Biochemist: The target is the signal recognition particle 19 kDa protein from the TACK group: MHRRERKVIYPSYFDSRLSRKDGRRVPRSLAIRGPTLQDLINALKSLSMSFDVERDKGRPSRWYKFEGRVLVHYEGKKEELLKILAEEMVRQRREISGRSGQGN

The starting nanobody, numbered sequentially along its chain, is: QVQLQESGGGLVQPGGSLRLSCAASGSTSSIKLMGWYRQPPGKQREWVATILSSGGILYADSVKGRFAISRDNAKNTVYLQMNDLKPEDTAVYYCNANSQGRRSWGQGTQVTVSS

Modelled complex:
Amino acid sequence: MHRRERKVIYPSYFDSRLSRKDGRRVPRSLAIRGPTLQDLINALKSLSMSFDVERDKGRPSRWYKFEGRVLVHYEGKKEELLKILAEEMVRQRREISGRSGQGN
Amino acid sequence: QVQLQESGGGLVQPGGSLRLSCAASGSTSSIKLMGWYRQPPGKQREWVATILSSGGILYADSVKGRFAISRDNAKNTVYLQMNDLKPEDTAVYYCNANSQGRRSWGQGTQVTVSS
Repeated sequence: MHRRERKVIYPSYFDSRLSRKDGRRVPRSLAIRGPTLQDLINALKSLSMSFDVERDKGRPSRWYKFEGRVLVHYEGKKEELLKILAEEMVRQRREISGRSGQGN
Repeated sequence: QVQLQESGGGLVQPGGSLRLSCAASGSTSSIKLMGWYRQPPGKQREWVATILSSGGILYADSVKGRFAISRDNAKNTVYLQMNDLKPEDTAVYYCNANSQGRRSWGQGTQVTVSS
């Protein structure tokens, strides 16, 4: 490997409240409501990925000016990485909801 | 280092089925992602399916509903059940594993769908 490939990932890429035009980068079925930088970090840790955190960075969109971002070391396409992270974030949200819900 | 070995490829008629296997050996405890890619003749390698250590599963649109990925943790083996095979599915199929962003690839196994 000549250099490590880093992919810039923002929490808002995964936000079910956004249209794709407004910045969501995954299908709504793979999105969660109000994803945070910590949600993204937790998914990356669970998947044992190598990443750097930049808490004071945001997208040009005014809505998400200070959401933070991560720089993920991933050998592959960014679209693939987005779907992988989305699936893990959805799983983690369901785990929290299932724990709280008890009945389901 | 992780070593991956594919098996199960072959020649099959359209509409037929095959089951591919990918056995992982070596430092397997850190593998959180395994999946399948394929390279059709004269084309670039393309993603097929991914299975996460958490149980999450993702498919490319072209195979959704026809292919099923599964994992046997006890054997460190991932499977790709391929049903309703079409000539367009003809390719070398590669298993891959991802650990901390680093990928390992198998040698590939040929799948040919032809009359």

Structural biologist: All the structures and binding effects here are computed, not measured.

Biochemist: The first mutant is L33I/Q100G, in CDR1 and CDR3. The starting nanobody has no reliable pose, so neither old residue has known contacts. Is the interaction likely to be reinforced?

Structural biologist: Yes, likely greatly reinforced, and this mutant becomes the parent. Ile33 rests against the target's helical Ile84, while Gly100 grazes target residues 48 to 50 and His73. Isoleucine may suit that hydrophobic spot, and glycine may relieve crowding, but I can't separate their contributions.

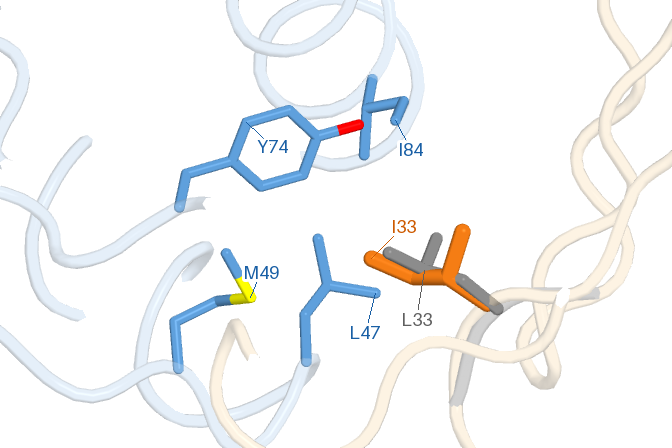
L33I near target Leu47, Met49, Tyr74 and Ile84, with the old side chain gray, the new one orange and the target blue. The close-ups each come from a single predicted structure, whose polar contacts are dashed; the text counts only contacts that most of the models share.

Biochemist: In CDR2, Leu58 lies against target Leu30, Lys83, Ile84 and Glu87. In CDR3, Gly101 makes a backbone-to-backbone hydrogen bond with target Glu75. Is L58N/G101L bad news for binding?

Structural biologist: Yes, very bad news in the prediction, with no dependable pose left. Asparagine may lose hydrophobic packing, or leucine may disturb the backbone pairing.

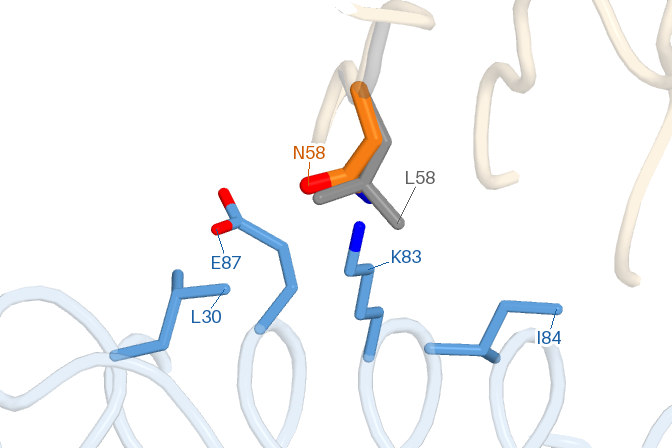
L58N, laid onto the parent's pose, with target Leu30, Lys83, Ile84 and Glu87.

Biochemist: What does T28I/S54G do to target engagement? Thr28 in CDR1 has no lasting contact, while Ser54 in CDR2 hydrogen-bonds to target Glu88 and leans on Arg91.

Structural biologist: Probably no change, so the parent stays. Ile28 makes no consistent contact either, and Gly54 only brushes Arg91. The serine's hydrogen bond seems dispensable.

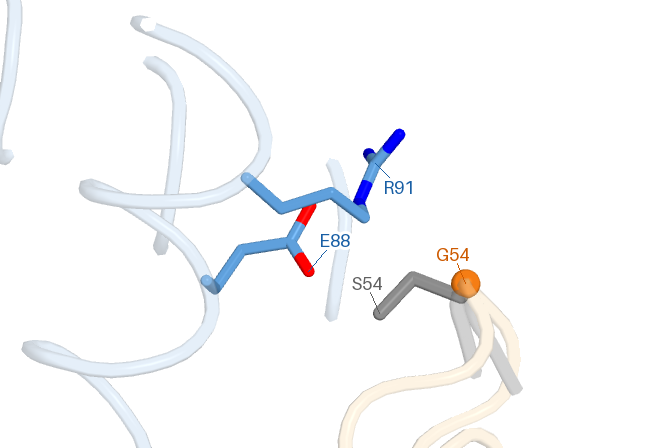
S54G with target Glu88 and Arg91.

Biochemist: Ile57 in CDR2 just grazes target Glu87. Arg103 in CDR3 hydrogen-bonds to target Glu75 through both backbone and side chain, packs against Glu75 and Gly76, and forms a salt bridge with Glu80. Would I57P/R103Y reinforce the interaction?

Structural biologist: No, it is likely undermined. Pro57 has no stable contact. Tyr103 bonds to the target's His73 backbone and touches Tyr74, and the nanobody's Trp47 meets target Glu80. Losing the Glu75 bonds may be the cost, though proline could also distort CDR2.

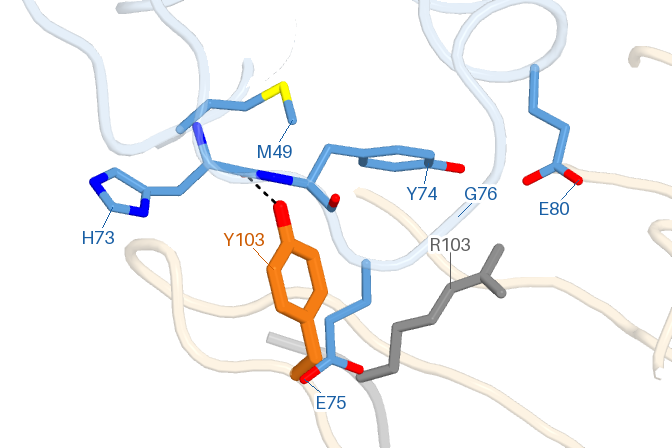
R103Y with target Met49, His73, Tyr74, Glu75, Gly76 and Glu80.

Biochemist: Is G56T/G100Q bad news? Gly56 in CDR2 skims target Glu87, and Gly100 skims Ser48, Met49, Ser50 and His73.

Structural biologist: Yes, predicted binding is far poorer, and no convincing pose emerges. Restoring Gln100 may undo the first gain, but Thr56 could be responsible too, since either glycine may permit a tight turn or close approach.

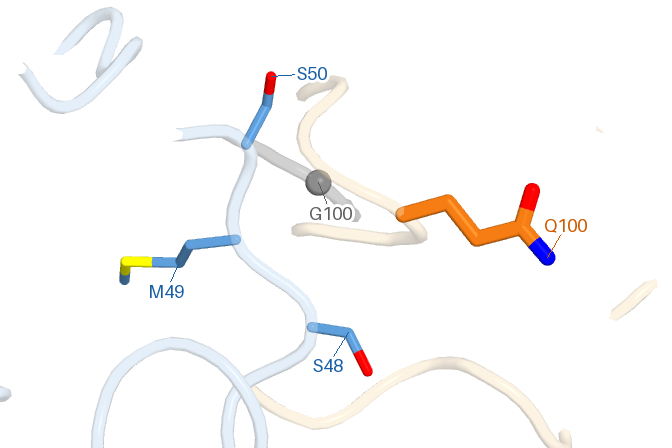
G100Q with target Ser48, Met49 and Ser50.

Biochemist: Leu52 in CDR2 sits against target Ile84 and Glu87, and Ser54 contacts Glu88 and Arg91. What do you predict for L52P/S54N?

Structural biologist: Probably much weaker engagement, without a trustworthy pose. I suspect proline, which removes the leucine's packing and constrains the backbone, but the asparagine isn't tested alone.

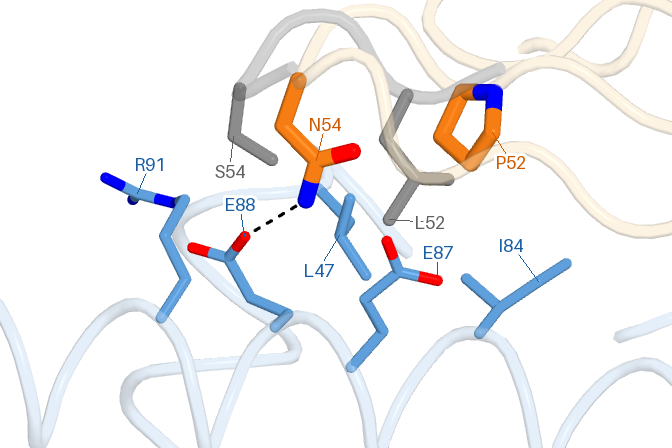
L52P and S54N with target Leu47, Ile84, Glu87, Glu88 and Arg91.

Biochemist: Is L58V likely to reinforce the interaction? It shortens the leucine touching target Leu30, Lys83, Ile84 and Glu87.

Structural biologist: No, likely badly undermined. Val58 reaches only Lys83 and Glu87. The nanobody's Ile33 gains target Leu47, and its Trp47 gains Glu80 and Lys83, but Arg103 loses its backbone bond to Glu75. That suggests a shift in the pose that is felt in CDR3.

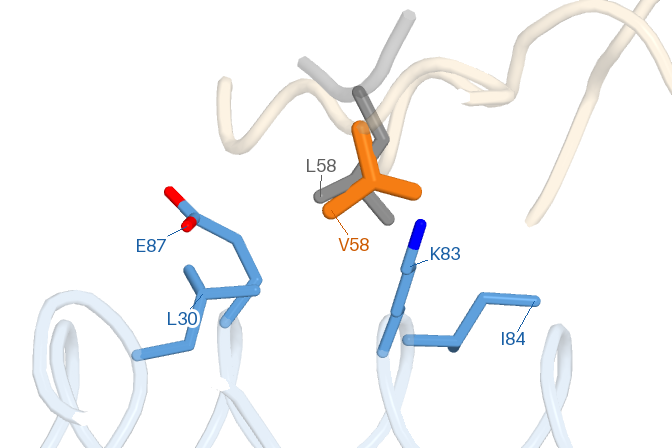
L58V with target Leu30, Lys83, Ile84 and Glu87.

Biochemist: Gly101 pairs its backbone with that of target Glu75. Is G101I alone bad news?

Structural biologist: Yes, very bad news for modelled binding. Ile101 packs against target Ser50 and His73, but the backbone bond is gone. A bulky side chain probably prevents that pairing, which would also fit the earlier Leu101 mutant.

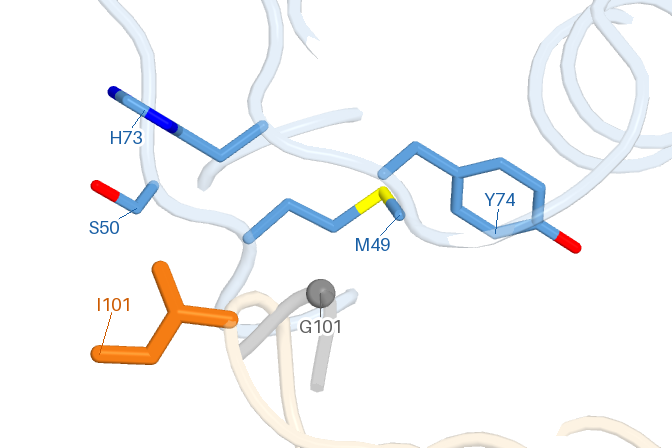
G101I with target Met49, Ser50, His73 and Tyr74.

Biochemist: Predict the consequence of I57H/R103I. Ile57 grazes target Glu87, and Arg103 holds Glu75 and Glu80.

Structural biologist: Probably weaker engagement. His57 still grazes Glu87. Ile103 touches target Tyr74 and Glu75 and keeps its backbone bond, but loses the side-chain bond and salt bridge. Those losses are the likelier cause, although histidine may contribute.

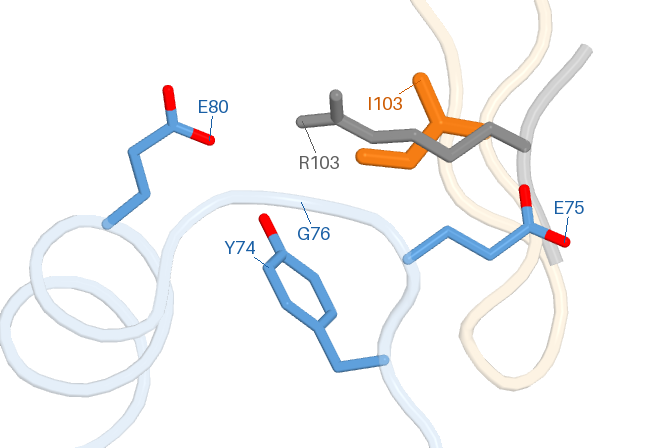
R103I with target Tyr74, Glu75, Gly76 and Glu80.

Biochemist: Would S54A/I57L reinforce things? It replaces the serine bonded to target Glu88 and the isoleucine at the edge of Glu87.

Structural biologist: No, binding is likely left as is. Ala54 rests on target Arg91 without the hydrogen bond, and Leu57 has the same faint contact. Again, the hydroxyl appears optional.

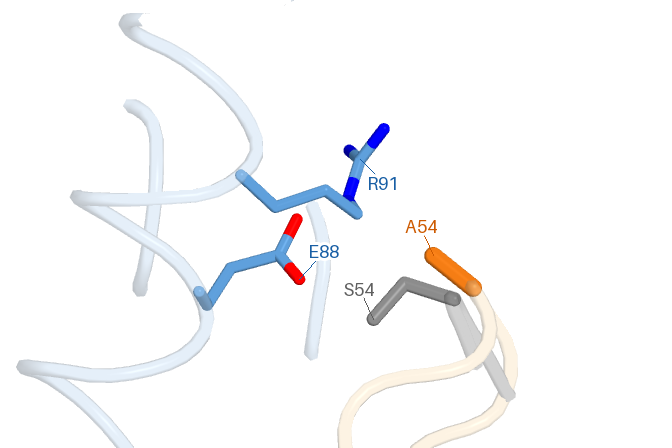
S54A with target Glu88 and Arg91.

Biochemist: Arg102 in CDR3 lies against target Glu75. Is R102K bad news?

Structural biologist: Neither good nor bad, by the prediction. Lys102 makes the same contact, so either long, positive side chain seems to suit this acidic neighbor.

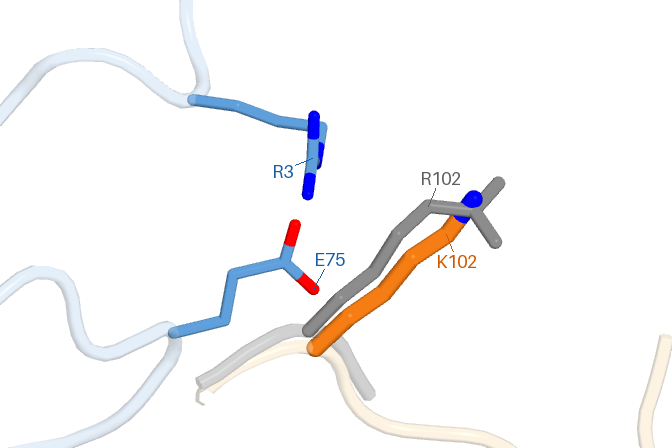
R102K with target Arg3 and Glu75.

Biochemist: And the consequence of R103K, replacing the arginine that engages target Glu75, Gly76 and Glu80?

Structural biologist: Probably no change in engagement. Lys103 keeps the backbone bond and the Glu80 salt bridge and touches Tyr74 and Glu75, while the nanobody's Arg102 comes near the target's like-charged Arg4. The retained polar contacts apparently suffice without the side-chain bond to Glu75.

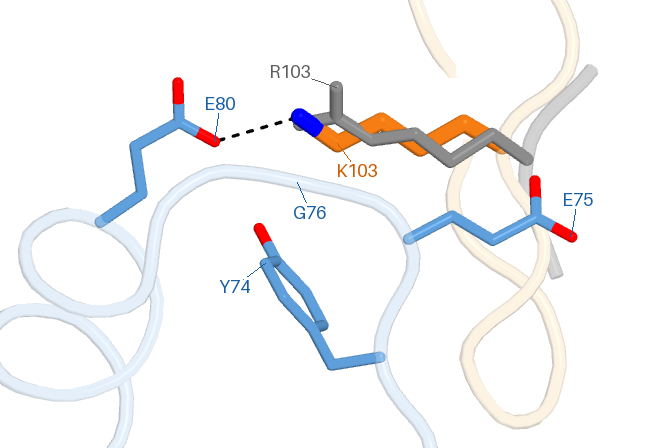
R103K with target Tyr74, Glu75, Gly76 and Glu80.

Biochemist: Lys32 in CDR1 touches target Leu47 and Ser48, and Leu58 covers Leu30, Lys83, Ile84 and Glu87. Does K32L/L58G reinforce the interaction?

Structural biologist: No, it is likely severely undermined, with no credible pose. Glycine strips away all the side-chain packing at 58, a plausible cause, though Leu32 may share the blame.

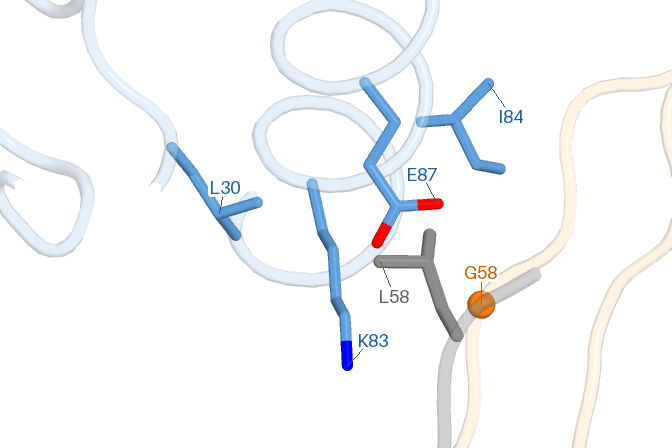
L58G with target Leu30, Lys83, Ile84 and Glu87.

Biochemist: Is R103V bad news, given the arginine's contacts with target Glu75, Gly76 and Glu80?

Structural biologist: Yes, predicted binding is weaker. Val103 keeps the backbone bond and packs against Glu75, but its side chain offers no polar interaction. Since this substitution comes alone, it supports the idea that a nonpolar residue fits poorly here.

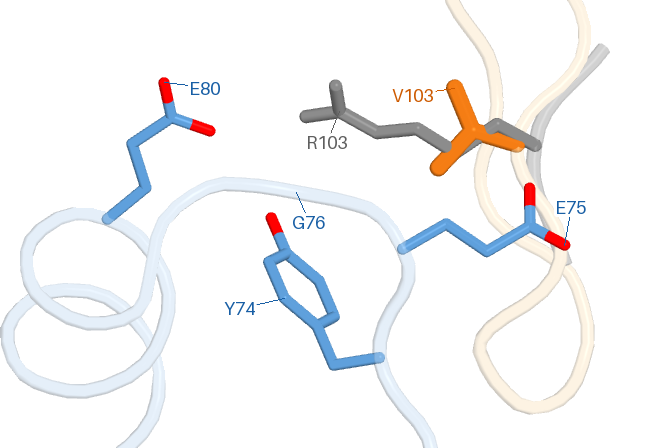
R103V with target Tyr74, Glu75, Gly76 and Glu80.

Biochemist: What do you predict for R103N, at that same contact with target Glu75, Gly76 and Glu80?

Structural biologist: Probably stronger engagement, and this becomes the parent. Asn103 gives up the salt bridge but keeps both hydrogen bonds to Glu75, one through its own backbone and one from its side chain to the target's backbone. A short amide may make that bond with less flexibility to lose. Positive charge is evidently not required.

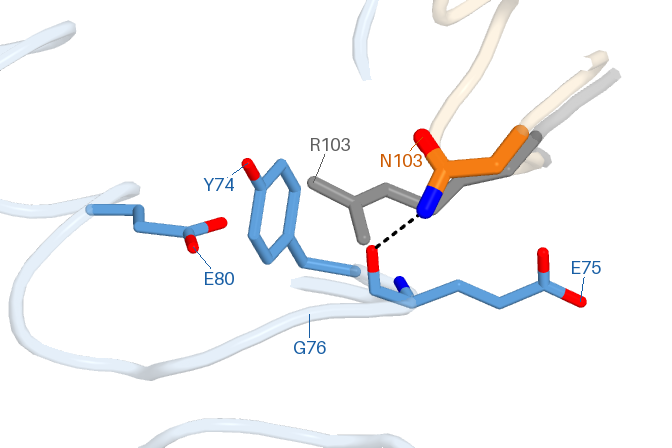
R103N with target Tyr74, Glu75, Gly76 and Glu80.

Biochemist: In this parent, Ile33 touches target Ile84, and Leu52 touches Leu47, Ile84 and Glu87. Is I33D/L52D likely to reinforce the interaction?

Structural biologist: No, likely greatly undermined, and the pose becomes unreliable. Two carboxylates would face a hydrophobic patch beside the target's Glu87 and Glu88, so both burial of charge and repulsion could hurt.

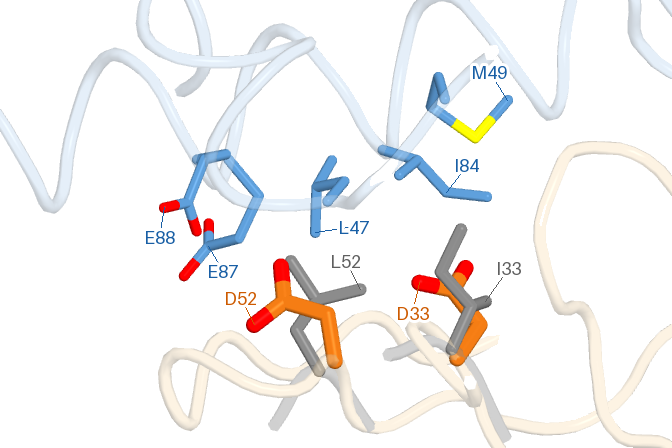
I33D and L52D, laid onto the parent's pose, with target Leu47, Met49, Ile84, Glu87 and Glu88.

Biochemist: Leu58 still contacts target Leu30, Lys83, Ile84 and Glu87. Is L58V bad news with Asn103 in place?

Structural biologist: Neither good nor bad in this prediction, so the parent stays. Val58 again loses Leu30 and Ile84, and the nanobody's Ile33 and Trp47 gain the same contacts as before. This time, however, residue 103 keeps its backbone bond to Glu75. Asparagine may anchor CDR3 well enough to tolerate the shorter side chain, so a substitution's cost can depend on its background.

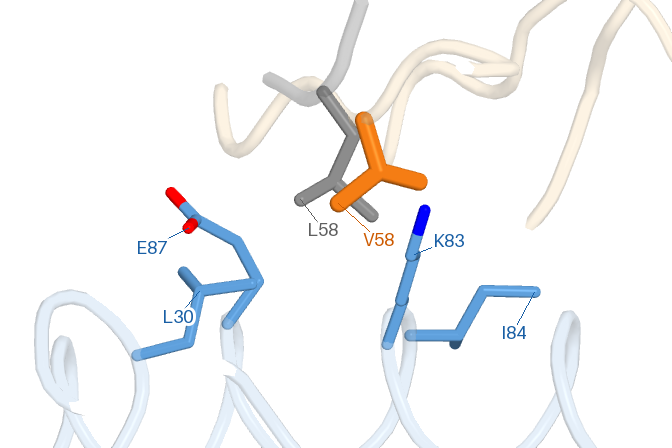
L58V in the Asn103 parent, with target Leu30, Lys83, Ile84 and Glu87.

Biochemist: Which design comes out best overall?

Structural biologist: L33I/Q100G/R103N, which has a confidently modelled interface and is predicted to bind far better than the start: QVQLQESGGGLVQPGGSLRLSCAASGSTSSIKIMGWYRQPPGKQREWVATILSSGGILYADSVKGRFAISRDNAKNTVYLQMNDLKPEDTAVYYCNANSGGRNSWGQGTQVTVSS

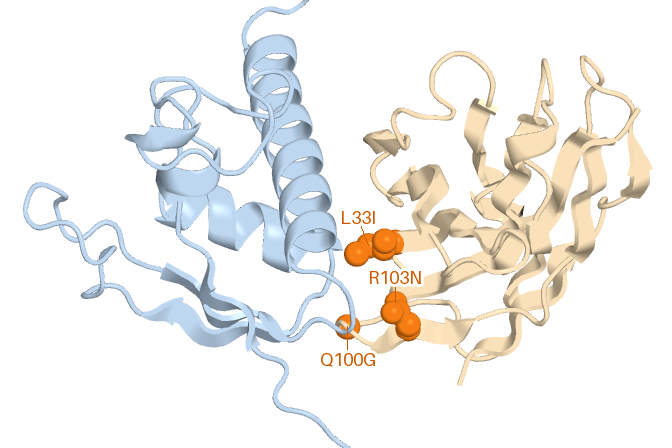
The final complex, with the target pale blue, the nanobody pale orange and the side chains that differ from the start as orange spheres.

Biochemist: So what does this target want from a binder?

Structural biologist: The predictions favor two anchors. One is hydrophobic packing around the target's Ile84, Leu47 and Leu30, supplied by the nanobody's Ile33, Leu52 and Leu58. The other is hydrogen bonding to target Glu75, from Gly101 and a polar residue at 103, with asparagine ahead of arginine or lysine. Glycine is the safer choice at 100, and either arginine or lysine serves at 102.

Around these, the nanobody's Lys32 touches target Leu47 and Ser48, its framework Tyr37 hydrogen-bonds to Glu80, and its Asn98 rests on Tyr74, though none is tested alone. Position 54 appears to accept serine, alanine or glycine.

The predictions argue against bulk at 101, nonpolar side chains at 103, and acidic residues at 33 and 52 together. Proline in CDR2 and asparagine or glycine at 58 are suspect, although they appear only in double mutants. Valine at 58 is tolerated with Asn103 but not with Arg103, so leucine remains the safer choice.